Engineer: The target is a Cohnella PqqD family chaperone from lasso peptide biosynthesis: MEAWGDTAVAIDAGCAIWRREGCLASEMRGETILFSLGSGKYYNLGVVGGRIWELLEAPRGALDLTDALTAEFDVERERCARQVDGFLRMLLREALIEVRPA

The starting binder is an antibody Fv: VH: EVKLEESGGGLVQPGGSMKLSCVASGITFENYYMSWVRQSPEKGLEWVAEIGLDWEGGATHYAASVKGRFTISRDDSKSSVYLQMNNLRPEDTGIYYCTTIKLFGPGMSYWGQGTSLTVSS VL: DIVLTQSPASLAVSLGQRATISCRASESVKEGSDNYLNWFQQRPGQPPKLLIYAASRLKSGVPARFSGSGSGTDFSLNIHPMEEDDTAMYFCQQDKSSVYTFGGGTKLEIK

The predicted pose of the binder on its target:
Amino acid sequence: MEAWGDTAVAIDAGCAIWRREGCLASEMRGETILFSLGSGKYYNLGVVGGRIWELLEAPRGALDLTDALTAEFDVERERCARQVDGFLRMLLREALIEVRPA
Amino acid sequence: EVKLEESGGGLVQPGGSMKLSCVASGITFENYYMSWVRQSPEKGLEWVAEIGLDWEGGATHYAASVKGRFTISRDDSKSSVYLQMNNLRPEDTGIYYCTTIKLFGPGMSYWGQGTSLTVSS
Amino acid sequence: DIVLTQSPASLAVSLGQRATISCRASESVKEGSDNYLNWFQQRPGQPPKLLIYAASRLKSGVPARFSGSGSGTDFSLNIHPMEEDDTAMYFCQQDKSSVYTFGGGTKLEIK
């Protein structure tokens, strides 16, 4: 897998991931739009990103997310895993999620 | 309905420059990786360049045959991807397709109709 | 770059019969349990259309008479039964590496 952007460090498979408080979510044409009350920023997560956000209502591992997405969408597993990792790292950078050791 | 529409092709002399454009509709453009693929009778289908998502850092990748001469860019506010082609050579002649790679989707799922480039003196 | 070699270059098949197109990669396109090998159809005057991804997974909306098989370096596209609308060029393509490559193509037509 090629790394996206500046870093290739993946979220540890043993970590639990869940939403931080302080976001409002809405759906528009199947896409999830987040608004962060803390930063005042909007995020268009799209359809699949919205599904990830939905799954993170409860703590999840990255492999749990990959399993769910490959069961629901037309995507190869290894590509999906890399894209989940990149997407989660974006959410973490934006302070929208938390990552904790299991 | 997903629609990709390329433009900007034509006839150009060796050493010249040309800029291709592709406008997308029917997709959330900011969640799509964008690529250019060209086709000629001599070389068949040949991937040229790819640009990633802006929120991922917008990484670009190029085929060795065009690296240093071609630059891919995107403007999500216009749902558009561009290919700036400099120092053109006769072997760059072909039909240039704009194609998408959906985030969390299979590879090149949507293709435009192509725009023709001829590099000849 | 991963070189993809298709065979045959041209194939004529009677209506209702089976068409088989082969693709061999110069190195493995497998990563984990997935094979990063796709098949495209290109009808005259049209852009390529994705038929199969991950070697054997049928793209949504593609008829079940198309199927793919293989692993590692050796792959096949099968069309059964052959129909009039299947007259086209067929290309394999790998997306394991960041430098995507295509096979040389196979022209398929009705005998």

What does the site look like?

Analyst: Every structure and binding effect here is predicted by computation, not measured. H: and L: mark the binder's heavy and light chains, each numbered sequentially, and target residues have no prefix. CDR-H3 reaches into a hydrophobic pocket between helices, lined by Val48, Ile52, Leu69 and Cys80. The light chain meets a highly charged stretch from Asp74 to Arg82. CDR-H2 lies against Phe87 and Met90, and CDR-H1 sits near the strand residues Glu31 and Asn44 to Gly46.

Engineer: Does a candidate with H:Glu30Asn and L:Ala54Val improve affinity?

Analyst: No, predicted affinity drops. H:Glu30 in CDR-H1 only grazes Asn44, while L:Ala54 in CDR-L2 rests against Glu76. Valine may crowd that spot, but there is no reliable structure, and the two effects cannot be separated.

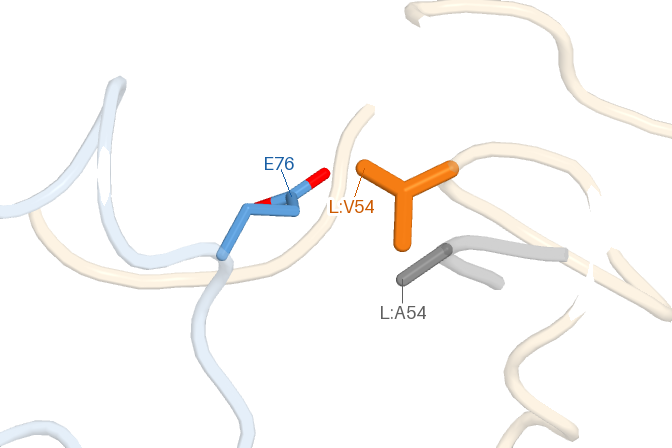
L:Ala54Val is shown near Glu76, with the old side chain gray, the new one orange and the target blue. Here and below, any dashes link polar atoms that lie close in one sampled model; some don't hold up in repeat predictions, and the text doesn't count them.

Engineer: Would H:Tyr33Val with L:Tyr36Lys hurt how the binder sticks?

Analyst: Yes, it's predicted to hurt badly. H:Tyr33 in CDR-H1 brushes Trp4 and Gln83. L:Tyr36 in CDR-L1 lies against Glu76 and Arg79 and hydrogen-bonds to the backbone of Glu78 and Arg79. The new side chains cannot be placed confidently, so losing the heavy-chain ring and putting a positive charge near Arg79 are both possible causes.

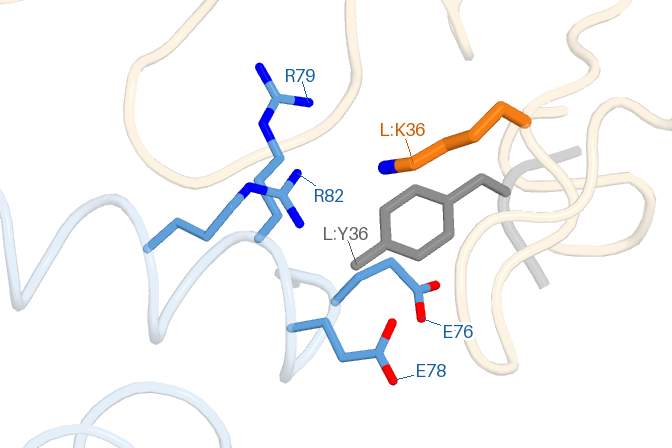
L:Tyr36Lys is shown with Glu76, Glu78, Arg79 and Arg82.

Engineer: Would L:Tyr36His with L:Tyr53Lys help or hurt the interaction?

Analyst: Hurt, by the prediction. Besides replacing L:Tyr36, this removes a framework tyrosine that hydrogen-bonds to Asp74 and leans on Asp74 and Glu76. Lysine might seem suited to those acids, but the candidate's geometry is uncertain, and neither change can be singled out.

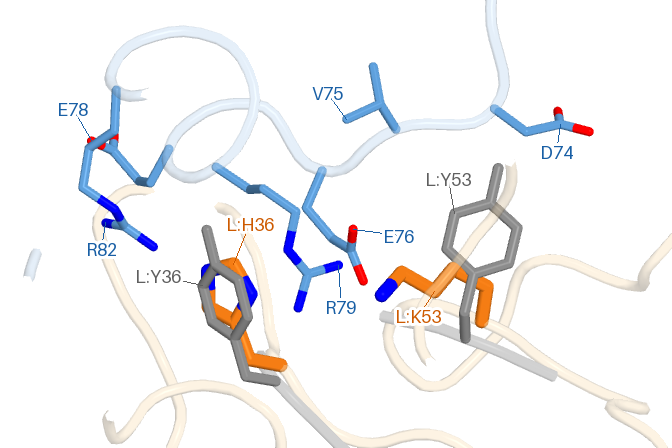
L:Tyr36His and L:Tyr53Lys are laid onto the earlier pose near Asp74, Glu76, Glu78 and Arg79.

Engineer: Does H:Trp55Met hurt binding?

Analyst: Yes, it hurts predicted binding. This CDR-H2 tryptophan covers Phe87 and Met90, and its backbone hydrogen-bonds to Arg93. Methionine has no dependable placement, but a thin, flexible chain probably cannot replace the broad ring.

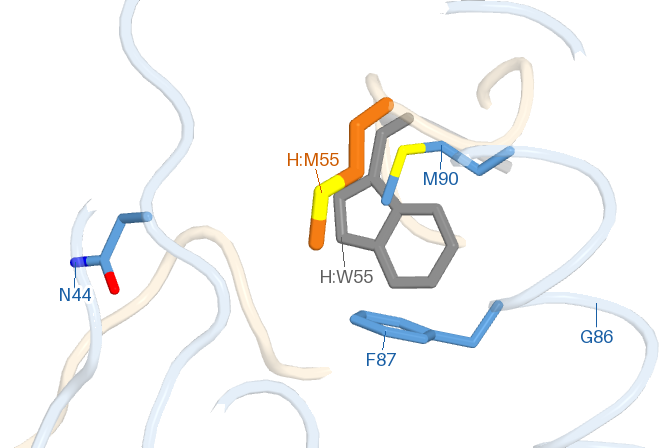
H:Trp55Met is shown with Asn44, Gly86, Phe87 and Met90.

Engineer: Could L:Tyr53His cost the binder some grip?

Analyst: No, the modelled grip tightens, and this becomes the current lead. Tyrosine hydrogen-bonds only to Asp74, whereas histidine bonds to both Asp74 and Glu76 and still rests on Asp74. Its smaller ring, with two nitrogens, seems well suited to bridging these loop acids.

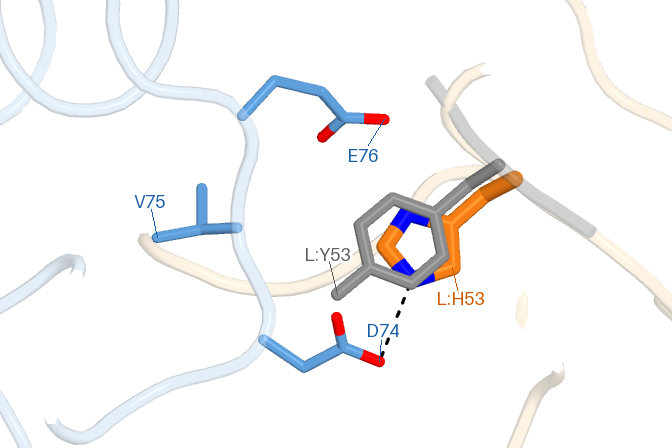
L:Tyr53His is shown with Asp74, Val75 and Glu76.

Engineer: Do H:Asn31Glu and L:Asp34Leu together tighten or loosen the complex?

Analyst: They loosen the modelled complex greatly. H:Asn31 in CDR-H1 skims Asn44, Leu45 and Gly46. L:Asp34 in CDR-L1 contacts Glu76 and hydrogen-bonds to the Arg77 backbone. Leucine's side chain cannot make that bond, and glutamate may fit poorly against the strand, but no trustworthy structure settles the cause.

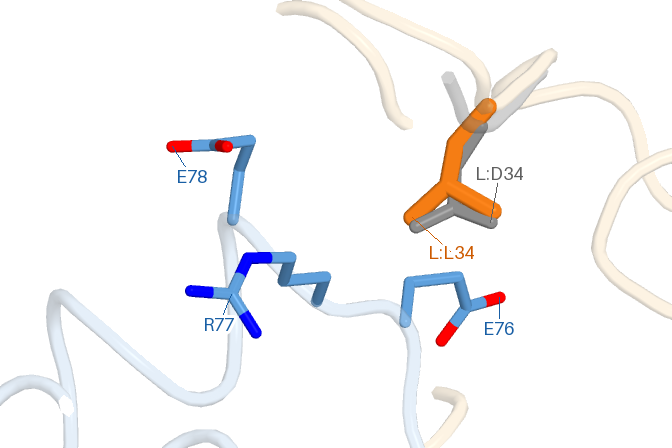
L:Asp34Leu is laid onto the earlier pose beside Glu76, Arg77 and Glu78.

Engineer: Does L:Asp34Arg alone improve affinity?

Analyst: No, computed affinity drops sharply. Aspartate can accept a hydrogen bond from the Arg77 backbone, while arginine's long side chain is a donor. Its position is unresolved, but that bond may matter more than complementing the nearby glutamates.

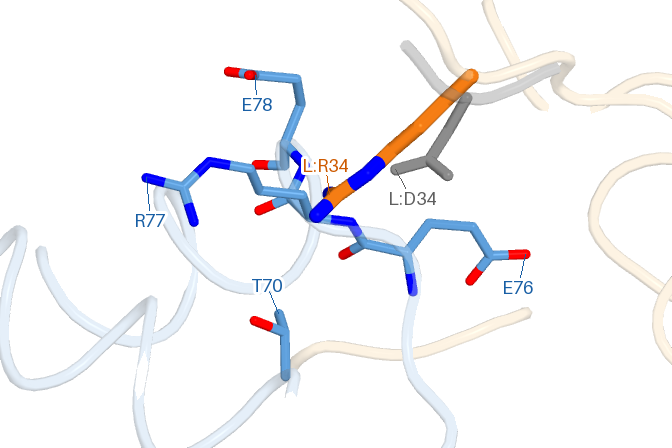
L:Asp34Arg is laid onto the earlier pose beside Thr70, Glu76, Arg77 and Glu78.

Engineer: Would H:Phe104Glu with H:Gly107Tyr, both in CDR-H3, hurt how the binder sticks?

Analyst: Yes, it's predicted to hurt severely. H:Phe104 fills the pocket, touching Val48, Ile52, Leu69, Cys80, Gln83 and Val84, while H:Gly107 just reaches Arg79. No reliable pose emerges. Burying a carboxylate is probably costly, though the added tyrosine could also interfere.

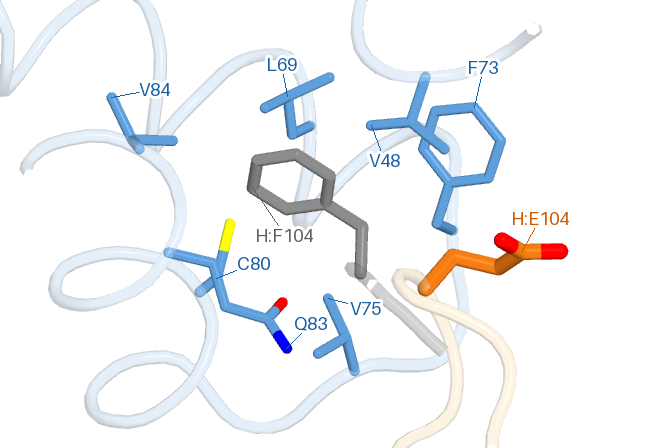
H:Phe104Glu is shown with Val48, Leu69, Phe73, Cys80, Gln83 and Val84.

Engineer: Would L:Tyr36Leu help or hurt?

Analyst: Neither, really, in the prediction, so the current lead stays. Leucine keeps the Glu76 contact but gives up the Arg79 packing and both bonds to the target backbone. A close approach between the like charges of L:Glu31 and Glu78 also disappears, which may offset those losses.

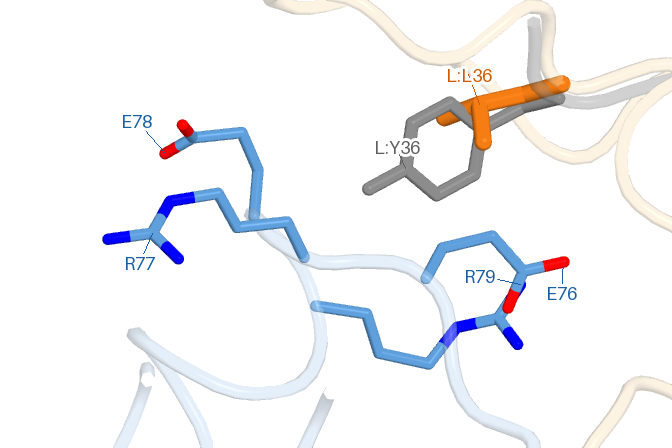
L:Tyr36Leu is shown with Glu76, Arg77, Glu78 and Arg79.

Engineer: Does H:Glu30Val with H:Phe104Leu hurt binding?

Analyst: No, it helps predicted binding greatly, and both changes join L:Tyr53His in the current lead. Leucine retains Val48, Ile52, Leu69, Cys80 and the backbone bond to Gln83, trading packing against Gln83 and Val84 for Phe73. H:Val30 only grazes Asn44 and Gly46, but its neighbours engage: H:Thr28 presses on Glu31, and H:Asn31 meets Gly46 and bonds to the Leu45 backbone. The gain could come from pocket fit, a better seated CDR-H1, or both.

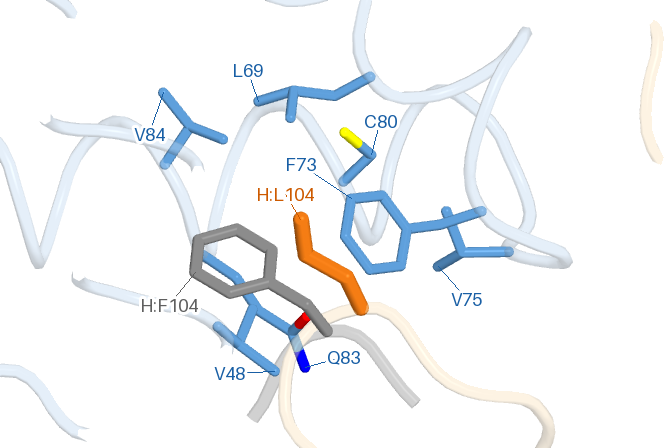
H:Phe104Leu is shown with Val48, Leu69, Phe73, Cys80, Gln83 and Val84.

Engineer: Could H:Tyr33Leu cost some grip?

Analyst: Yes, the predicted grip loosens a great deal. In the current lead, tyrosine lies against Gln83, which leucine hardly reaches. H:Asn31 also loses its Gly46 contact and its bonds to the Leu45 and Val47 backbone, suggesting that the ring helps position the whole loop.

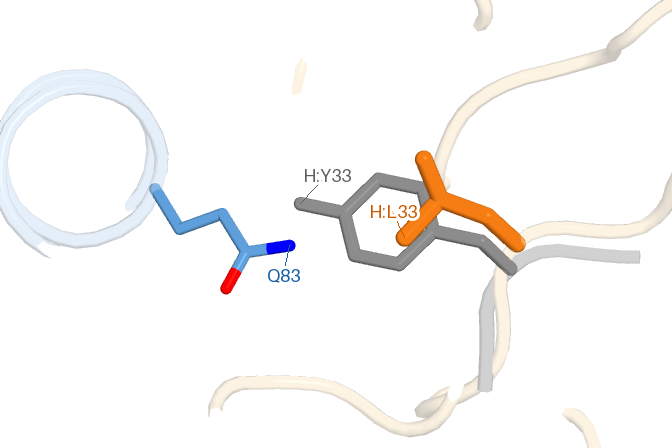
H:Tyr33Leu is shown with Gln83.

Engineer: Does H:Thr28Ser tighten or loosen the complex?

Analyst: It tightens the modelled complex and is carried forward. Threonine at this CDR-H1 position now only rests against Glu31. Serine also hydrogen-bonds to it, touches Val47 and bonds to the Val47 backbone. Nearby, H:Val30 settles onto Asn44, and H:Asn31 gains a bond to the Gly49 backbone. Dropping a methyl group while keeping the hydroxyl probably lets the loop sit closer.

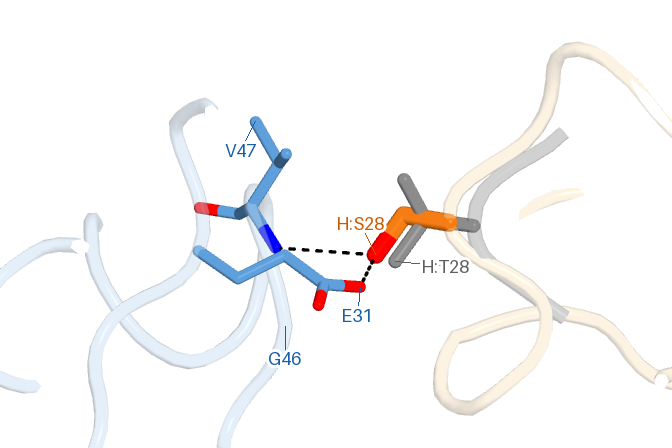
H:Thr28Ser is shown with Glu31, Gly46 and Val47.

Engineer: Does H:Leu104Tyr improve affinity?

Analyst: No, expected affinity drops. Tyrosine keeps most pocket contacts but exchanges Cys80 for Gln83, and a new bond from the L:Ala54 backbone to Glu76 does not compensate. Its bulk and hydroxyl may suit this nonpolar pocket less well than leucine does.

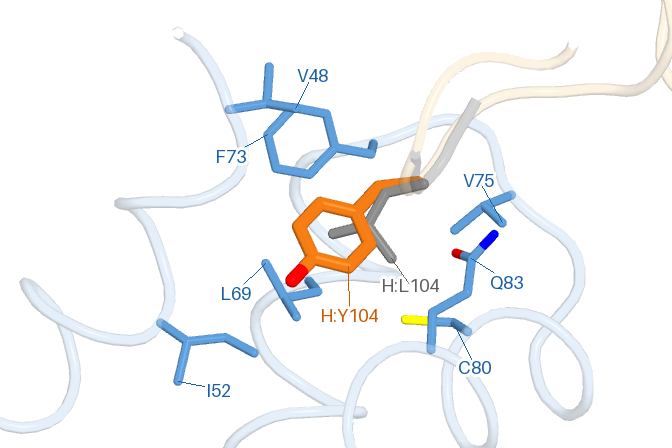
H:Leu104Tyr is shown with Val48, Ile52, Leu69, Phe73, Cys80 and Gln83.

Engineer: Would H:Gly105Asp hurt how the binder sticks?

Analyst: Yes, it's predicted to hurt. Either residue at this CDR-H3 position only skims Asp74, Val75 and Arg79, so the contacts don't explain the loss. Repulsion from Asp74 or reduced backbone freedom might contribute.

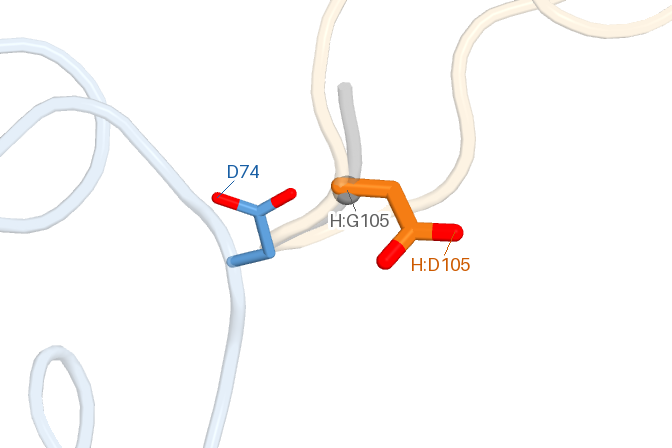
H:Gly105Asp is shown with Asp74.

Engineer: Would L:Tyr36Val help or hurt?

Analyst: Neither, as computed, and tyrosine stays. Valine loses the ring's packing and hydrogen bonds and scarcely reaches Glu76. However, two like-charge pairings vanish, L:Glu31 with Glu78 and L:Asp95 with Glu76, so reduced repulsion may balance the lost contacts.

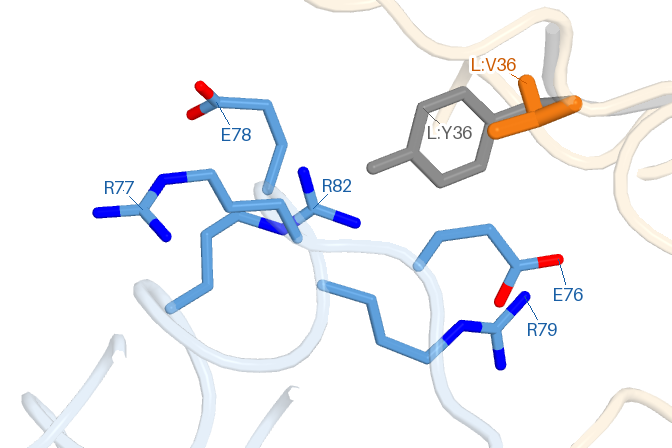
L:Tyr36Val is shown with Glu76, Arg77, Glu78, Arg79 and Arg82.

Engineer: Does H:Leu104Gln hurt binding?

Analyst: Yes, predicted binding suffers heavily. Glutamine cannot be positioned with confidence. It is close to leucine in size, so the likely problem is bringing a polar amide among Val48, Ile52, Leu69 and Phe73.

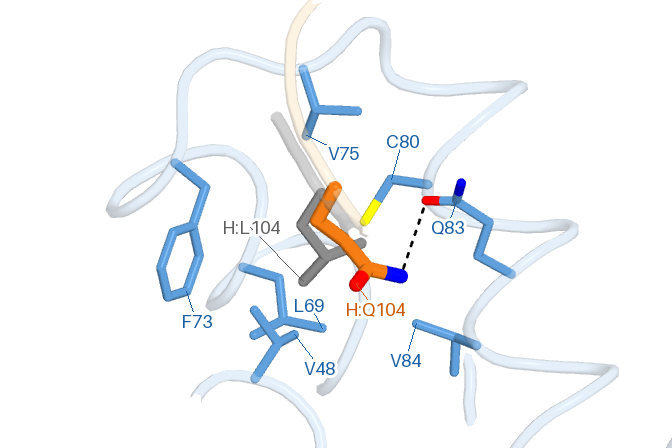
H:Leu104Gln is shown with Val48, Leu69, Phe73, Cys80, Gln83 and Val84.

Engineer: Could L:Glu31Asp with L:Tyr36Glu cost some grip?

Analyst: No, the modelled grip stays about the same, and neither change is kept. In CDR-L1, L:Asp31 preserves the Arg82 salt bridge and the like-charge contact with Glu78. L:Glu36 trades tyrosine's hydrogen bonds for a salt bridge to Arg79, but puts its charge against Glu76. L:Asp34 gains a bond to the Glu78 backbone, while L:His53 loses its bond to Glu76. The gains and losses appear to cancel.

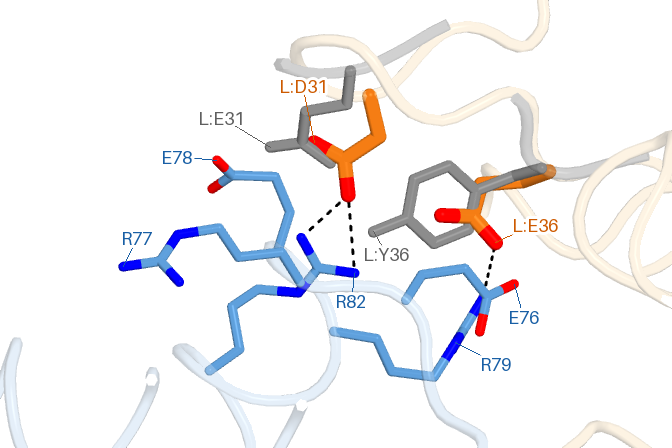
L:Tyr36Glu and L:Glu31Asp are shown with Glu76, Glu78, Arg79 and Arg82.

Engineer: Which design is best overall?

Analyst: The current lead, carrying H:Thr28Ser, H:Glu30Val, H:Phe104Leu and L:Tyr53His. It is predicted to bind far better than the start, with a confidently modelled interface. Its sequence is: VH: EVKLEESGGGLVQPGGSMKLSCVASGISFVNYYMSWVRQSPEKGLEWVAEIGLDWEGGATHYAASVKGRFTISRDDSKSSVYLQMNNLRPEDTGIYYCTTIKLLGPGMSYWGQGTSLTVSS VL: DIVLTQSPASLAVSLGQRATISCRASESVKEGSDNYLNWFQQRPGQPPKLLIHAASRLKSGVPARFSGSGSGTDFSLNIHPMEEDDTAMYFCQQDKSSVYTFGGGTKLEIK

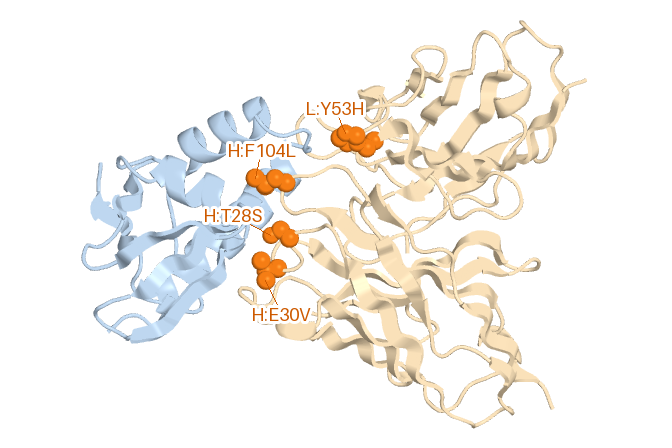
The whole final complex is shown with the target pale blue, the binder pale orange and the changed side chains as orange spheres.

Engineer: What does this target want from a binder?

Analyst: The predictions favor a nonpolar side chain at H:104 in the helical pocket. Leucine beats tyrosine and far outdoes glutamine, though its advantage over phenylalanine is never separated from H:Glu30Val. They also favor CDR-H1 lying close along Asn44 to Gly49, with a small hydroxyl residue at H:28, H:Asn31 bonding to the target backbone, and the H:Tyr33 ring against Gln83. A broad aromatic at H:55 suits Phe87 and Met90.

On the light chain, they favor well-placed hydrogen bonds, from L:His53 to Asp74 and Glu76 and between L:Asp34 and the Arg77 backbone. L:Tyr36, despite its many contacts, can give way to leucine or valine with little predicted effect. They argue against polar groups in the pocket, aspartate in place of H:Gly105, removing the rings at H:33 or H:55, and placing arginine at L:34 merely because acids lie nearby.